The target is a bacterial 2Fe-2S ferredoxin-type domain-containing protein.

Target sequence: MAVYKVTFLPMNVTVEVDPAKFPLQEDGLPGSILDIALGNNIDLQHNCGGKCACTTCHVIVRSAAENLSKMEEDEEDRLDTAEGLTLHSRLGCQAVVGGDVVVEIPPSGRGGHKAPD

Starting antibody Fv, numbered sequentially along each chain: VH: EVQLQESGPSLVKPSQTLSLTCSVTGDSSSSNFWSWIRKFPGNKLEYMGYIFLKRLITYHPSLKSRISITRDTSKNQHYLQLSSVTTEDTATYYCANGLLAYWGEGTLVTVSA VL: DIVLTQSPATLSVTPGDSVSLSCRASQSVIDFLHWYQQKSHESPRLLIKYASTLASGIPSRFSGSGSGTDFTLSINSVETEDFGMYFCQQDDDTLITFGGGTKLEIK

Modelled complex:
Amino acid sequence: MAVYKVTFLPMNVTVEVDPAKFPLQEDGLPGSILDIALGNNIDLQHNCGGKCACTTCHVIVRSAAENLSKMEEDEEDRLDTAEGLTLHSRLGCQAVVGGDVVVEIPPSGRGGHKAPD
Amino acid sequence: EVQLQESGPSLVKPSQTLSLTCSVTGDSSSSNFWSWIRKFPGNKLEYMGYIFLKRLITYHPSLKSRISITRDTSKNQHYLQLSSVTTEDTATYYCANGLLAYWGEGTLVTVSA
Amino acid sequence: DIVLTQSPATLSVTPGDSVSLSCRASQSVIDFLHWYQQKSHESPRLLIKYASTLASGIPSRFSGSGSGTDFTLSINSVETEDFGMYFCQQDDDTLITFGGGTKLEIK
């Protein structure tokens, strides 16, 4: 039985997930970083409900980016508008986990920050 | 399978602009990272710059005033322009795609009077 | 700029030897450190990605280790096809940089 270890930074929390049990929650693609975060009580913003219509689920991949699903054109177009875009950025609602991976949730994606506009 | 091919002049005179094209063929539907690298005589590599997605563009600081990297997604091509070249710009130029998993064959460009 | 310092500059070995190549970063790059091989008249080839993950199609005699600032590429039982240049490259920062290279040559 293959389980994946997904680590969320900066909180340094590792969760083990079984792909046979995806989806864990209703928001984001089944097995996405967002699905897993919500299923394990990790705070990740998702203002559009995980529908690839915002960038608040923006995460930065810190290890094993190859274990995430291929970025599709809709994710590319939306992600290009993200604040703090990096070479390792993904939308957490779209990036489906297929192996062990480490992601960082930037300050804008964590609750408890002030929400400037 | 993704294939990359550089094209352009092999000889450029000092003070001119070096213009190169990278043509990408094969299955590149997820390609969102386009870059140029050069190898100097003496086996030194320099990452010249890249475009990630549409707006994340970064150039090597020493080239910033003379370099332009652009893309045409409808043609699956990306382009390098390097202005005001000198003999120190003599190098083999490579285009690359993805996280440098796919490299072109390279093209030697000589800058000589 | 993140400076990558590779050592040694040249490594002379006999086929069958096991070797280690060093790459040291001027600041932490976490595991955003990749290794390439380049033989004469060829394009660079990705060997190791993310410090330790073997790239597709690369023989298992190649391995990578390290994190942060100190990284090692290891070749167990060097084969004649392995001679050439080896480069490390980081992409943790928005400015991507290469190391100066190590030449692996036959003794």

All structures and binding effects here, however plausible, are computed predictions and have not been measured.

## Step 1

Entry for heavy-chain Y50F/K54T with light-chain F32M: a large predicted regression from the starting design. Originally, heavy-chain Y50 rests on target L87, heavy-chain K54 forms a salt bridge with target D77, and light-chain F32 lies against target R62 and H88. The variant cannot be placed reliably, so the damage cannot be traced to one substitution.

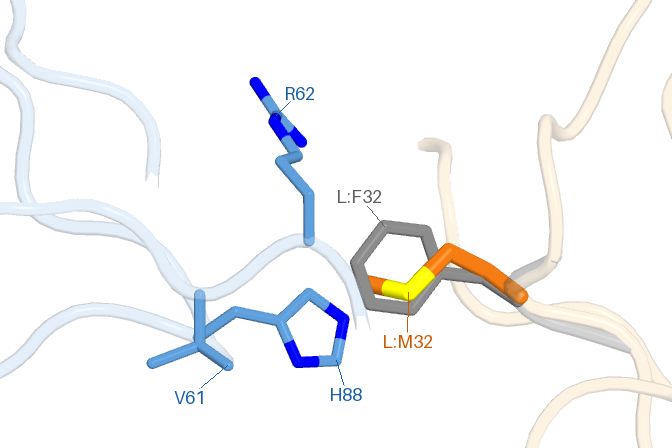
Light-chain F32M, laid onto the starting pose, with the old side chain gray, the new one orange and target V61, R62 and H88 blue. Dashes in these pictures mark polar contacts in a single prediction; the text goes by what most predictions agree on, which may be fewer bonds.

## Step 2

As a result of light-chain I30Y/D92S, predicted affinity rises. Y30 lies against target R62, which isoleucine only grazed, plausibly because a broad ring suits arginine's flat surface. S92 just brushes target R62 and H88. Nearby, light-chain D31 gains a hydrogen bond to the target A64 backbone. Both substitutions carry forward.

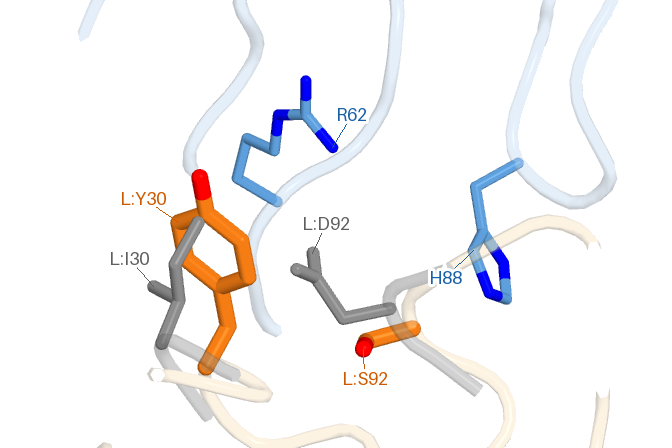
Light-chain I30Y/D92S beside target R62 and H88.

## Step 3

Change: heavy-chain F33E/R55I. Modelled hold on the target: much looser. Glutamate nearly loses the contact that phenylalanine made with target L87, and a carboxylate is probably a poor neighbour for leucine. I55 keeps its backbone hydrogen bond to target D80 but lacks arginine's bonds to the target backbone at D80 and A82. Either substitution could be responsible.

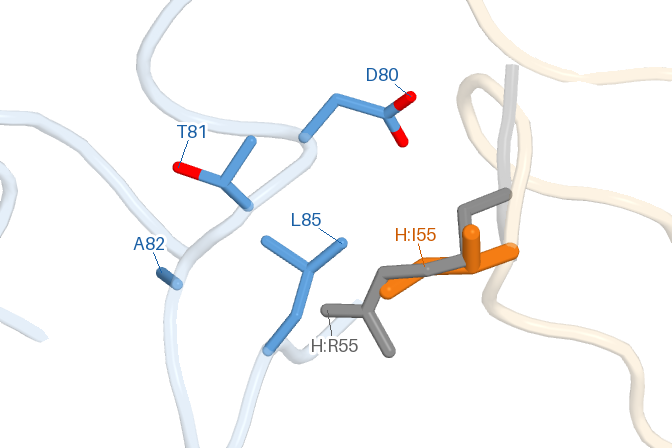
Heavy-chain R55I with target D80, T81, A82 and L85.

## Step 4

Per the model, heavy-chain Y50H/L53P probably impairs recognition severely. Y50 had covered target L87, while L53 had nestled among target E76, L79, D80 and L85. No dependable pose emerges. Histidine is more polar and proline may distort the loop, but both explanations are conjecture.

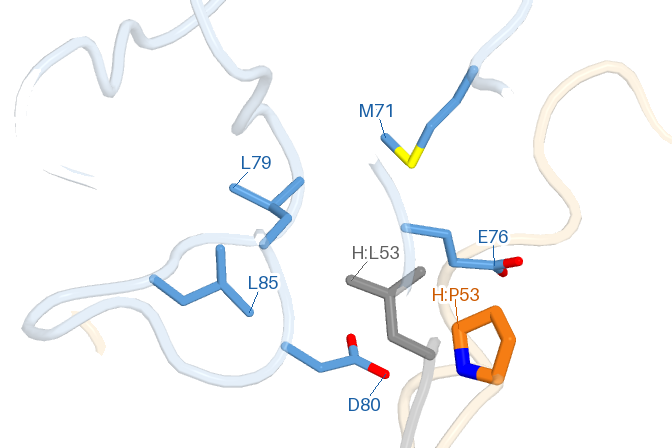
Heavy-chain L53P among target M71, E76, L79, D80 and L85.

## Step 5

Judged against the best design so far, heavy-chain L53S with light-chain Y50F/T94S confers greatly diminished predicted binding. Beforehand, light-chain Y50 met target E66 and light-chain T94 skimmed target L87. The new placement is too uncertain to read. A small polar serine may fail to fill the space held by heavy-chain L53, though its effect is not isolated.

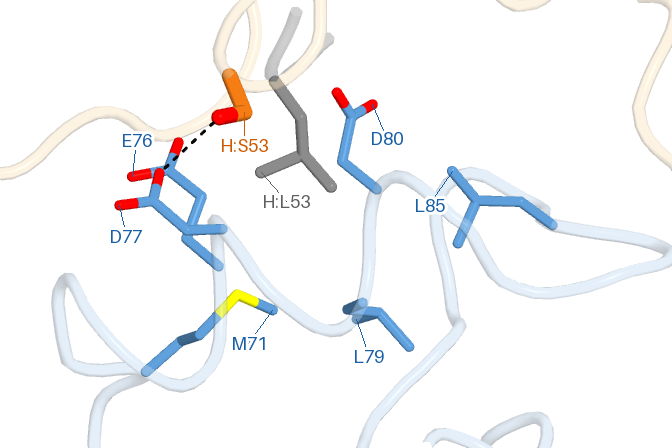
Heavy-chain L53S near target E76, L79, D80 and L85.

## Step 6

For heavy-chain F33R/F52Y, the computed outcome is a binder likely tighter than the best design so far. Y52 retains the ring's contacts with target T86 and L87 and adds a hydrogen bond to the L87 backbone. R33 still lies against that leucine, presumably through its long aliphatic stem. The pair carries forward, with the credit undivided.

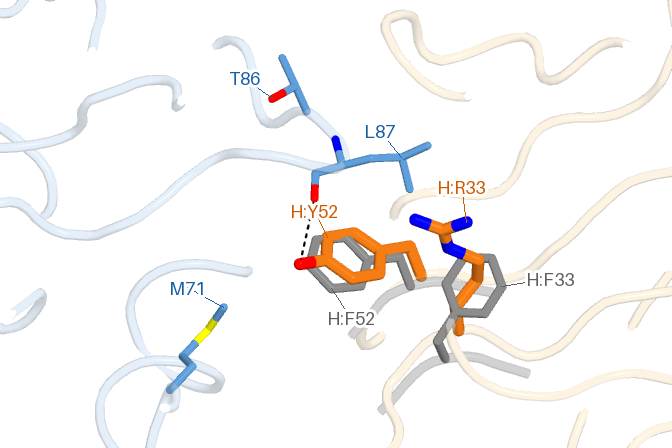
Heavy-chain F33R/F52Y with target M71, T86 and L87.

## Step 7

Entry for light-chain Y30T/T94E: essentially no predicted change from the best design so far. T30 trades the ring's contact with target R62 for a hydrogen bond to its backbone. E94 reaches target T86 and bonds to the target L87 backbone, where threonine only grazed target L85. Gains and losses may cancel, and the pair is not adopted at this step.

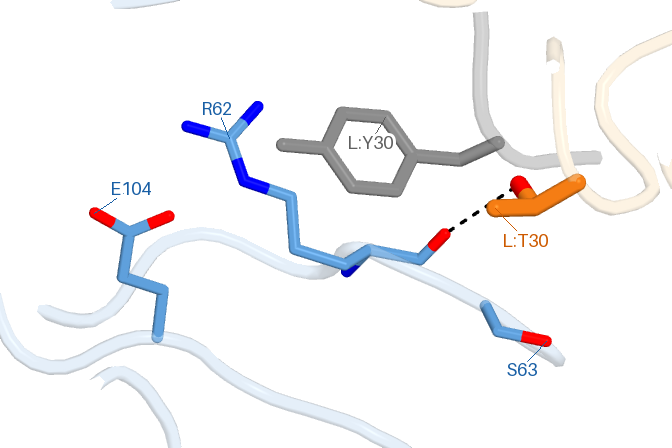
Light-chain Y30T beside target R62, S63 and E104.

## Step 8

As a result of heavy-chain R33G/R55Y with light-chain F32L, much predicted affinity is lost. Heavy-chain G33 has no side chain to reach target L87, and heavy-chain Y55 drops arginine's bonds to the target backbone. Light-chain L32 keeps target R62 and H88 but loses V61. Contacts with target A64 and E66 also thin out, so the cost may be spread widely.

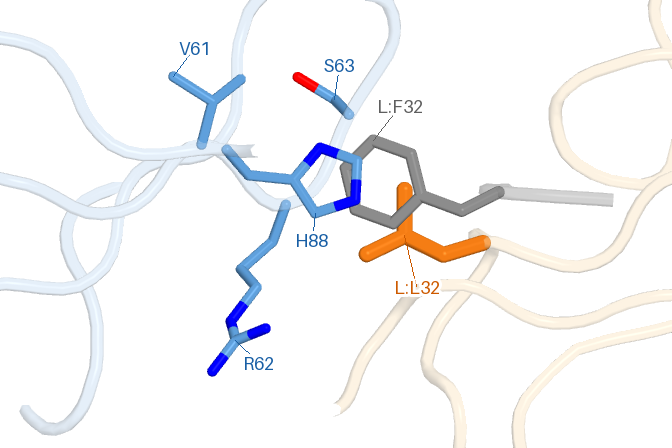
Light-chain F32L with target V61, R62, S63 and H88.

## Step 9

Change: heavy-chain Y50K/R55K. Expected hold on the target: far looser. K50 scarcely reaches target L87, and heavy-chain R33 loses its contact there too. K55 stays against target D80 without arginine's bonds to the target backbone. Uncovering the hydrophobic L87 is a plausible cause.

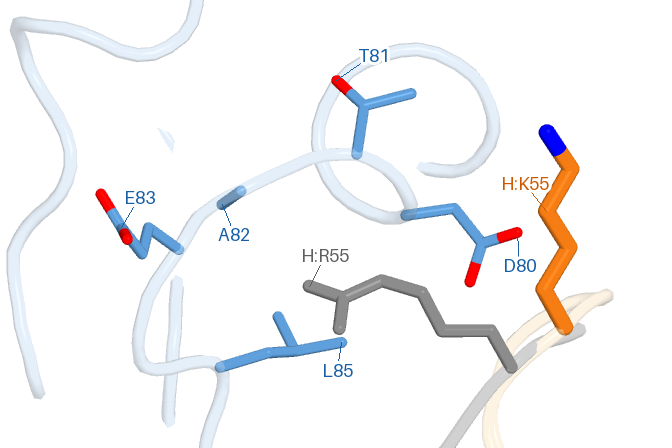
Heavy-chain R55K near target D80, A82, E83 and L85.

## Step 10

Per the model, heavy-chain R55F with light-chain F32K probably leaves recognition intact. Light-chain K32 remains against target R62 and H88 and hydrogen-bonds to the target V61 backbone. Heavy-chain F55 keeps its own backbone bond to target D80 while giving up arginine's side-chain bonds. This suggests that losing those bonds does not by itself explain steps 3, 8 and 9. Neither substitution is kept.

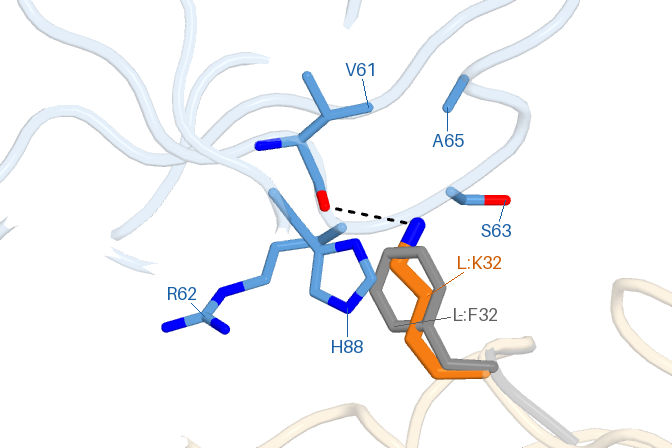
Light-chain F32K among target V61, R62, S63, A65 and H88.

## Step 11

Judged against the best design so far, heavy-chain A101E with light-chain Y30T/T94E confers improved predicted binding. In the light chain, T30 again bonds to the target R62 backbone, E94 only brushes target L87, and T53 gains a hydrogen bond to target E66 as K49 loses its salt bridge there.

Only heavy-chain A101E separates this variant from step 7, so it appears to tip the balance. Neither alanine nor glutamate holds a stable contact with the target, leaving the gain unexplained. All three substitutions carry forward.

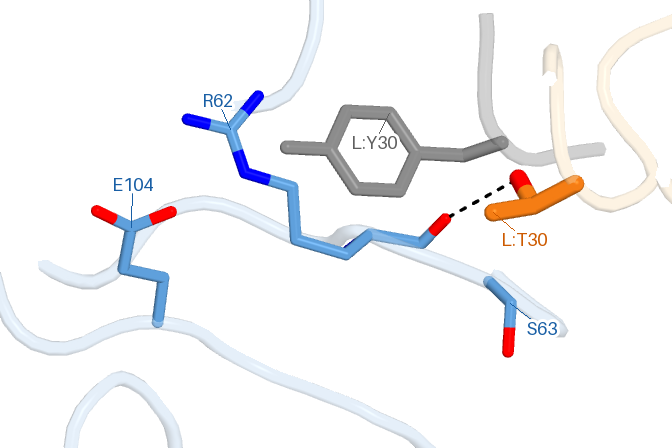
Light-chain Y30T with target R62, S63 and E104.

## Step 12

For light-chain D31I/K49R, the computed outcome is a binder likely looser than the best design so far. R49 restores a salt bridge with target E66. I31 still meets target S63 but cannot make aspartate's hydrogen bond to the target A64 backbone, and light-chain T30 loses its bond to target R62. These backbone interactions may be worth more than the salt bridge.

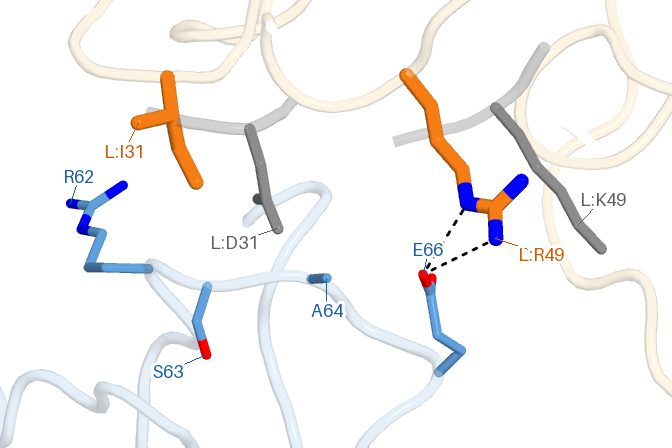
Light-chain D31I/K49R beside target R62, S63, A64 and E66.

## Step 13

Entry for heavy-chain K54G/R55M: no appreciable change in predicted binding. The salt bridge to target D77 disappears, yet both positions still bond to target D80 through their backbones. The main chain seems to matter more here than the positive charges. The best design so far stands.

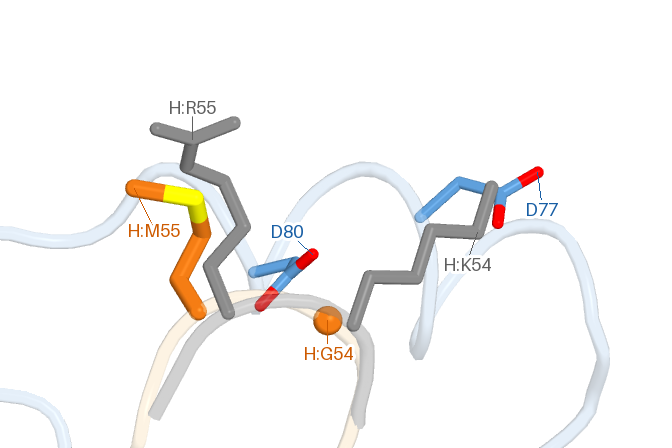
Heavy-chain K54G/R55M with target D77 and D80.

## Step 14

As a result of heavy-chain R33E/Y50W, modelled affinity falls sharply. E33 hardly meets target L87, echoing step 3. W50 covers target T86 and L87, but heavy-chain Y52 gives up its packing there and contacts target E76 and L85. The bulky indole may displace its neighbour, the acid may be unwelcome, or both.

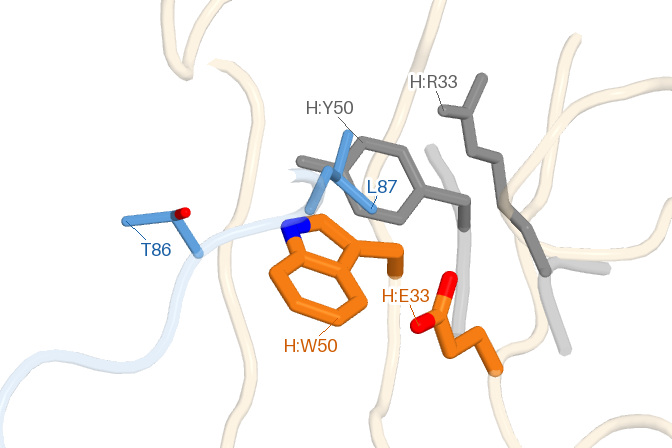
Heavy-chain R33E/Y50W near target T86 and L87.

## Step 15

Change: heavy-chain Y52F with light-chain D91S. Predicted hold on the target: about the same. Light-chain S91 preserves the bond to target H88, which comes from the binder's backbone. Heavy-chain F52 keeps target T86 and L87 covered but loses the hydroxyl's hydrogen bond, casting doubt on that bond as the sole source of the gain in step 6. Neither substitution is kept.

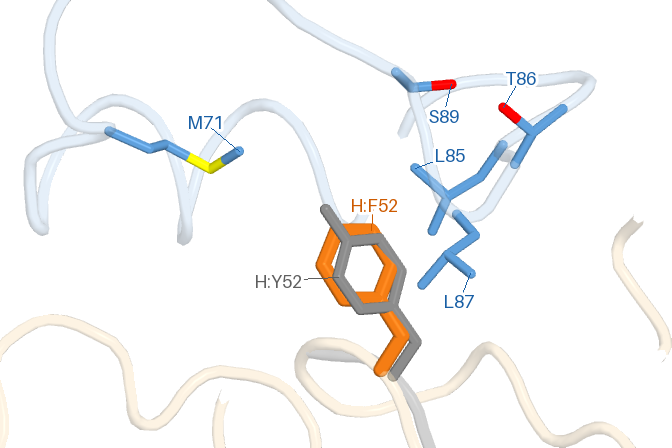
Heavy-chain Y52F among target M71, L85, T86, L87 and S89.

## Final design

The best design overall comes from step 11 and is predicted to bind far better than the start. It carries heavy-chain F33R/F52Y/A101E and light-chain I30T/D92S/T94E.

Final sequence: VH: EVQLQESGPSLVKPSQTLSLTCSVTGDSSSSNRWSWIRKFPGNKLEYMGYIYLKRLITYHPSLKSRISITRDTSKNQHYLQLSSVTTEDTATYYCANGLLEYWGEGTLVTVSA VL: DIVLTQSPATLSVTPGDSVSLSCRASQSVTDFLHWYQQKSHESPRLLIKYASTLASGIPSRFSGSGSGTDFTLSINSVETEDFGMYFCQQDSDELITFGGGTKLEIK

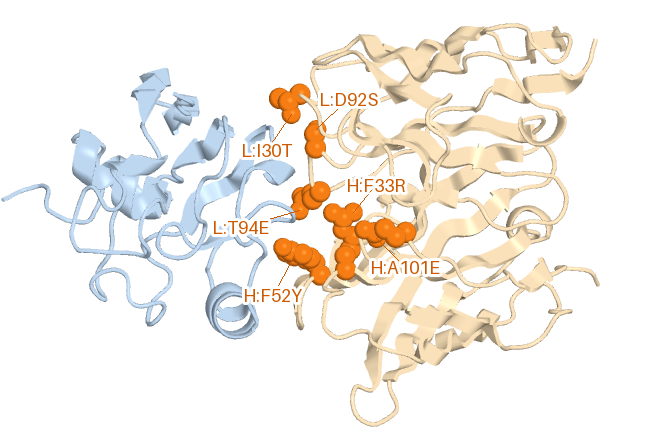
The whole final complex, with the target pale blue, the binder pale orange and side chains that differ from the start as orange spheres.

## What this target wants

The predictions favor enclosing the target's L85–L87 loop. That means tyrosine at heavy-chain 50, phenylalanine or tyrosine at 52, and arginine or phenylalanine at 33, supported by heavy-chain L56 and light-chain I96. Heavy-chain L53 supplies a hydrophobic side chain between this loop and the adjacent helix. Heavy-chain 54 and 55 hold target D80 through their backbones and can accept some uncharged replacements.

In the light chain, the predictions favor small polar residues at 30 and 31 that bond to the target backbone at R62 and A64. Light-chain 32 suits phenylalanine, or possibly lysine, spanning target V61, R62 and H88, while light-chain Y50 and T53 meet target E66. Glutamate at heavy-chain 101 also appears helpful despite lacking a steady contact.

The predictions argue against replacing heavy-chain Y50 or L53, putting glutamate or glycine at heavy-chain 33, or trading light-chain D31 for isoleucine. Each of these was tried only alongside other substitutions, so the cautions are inferences.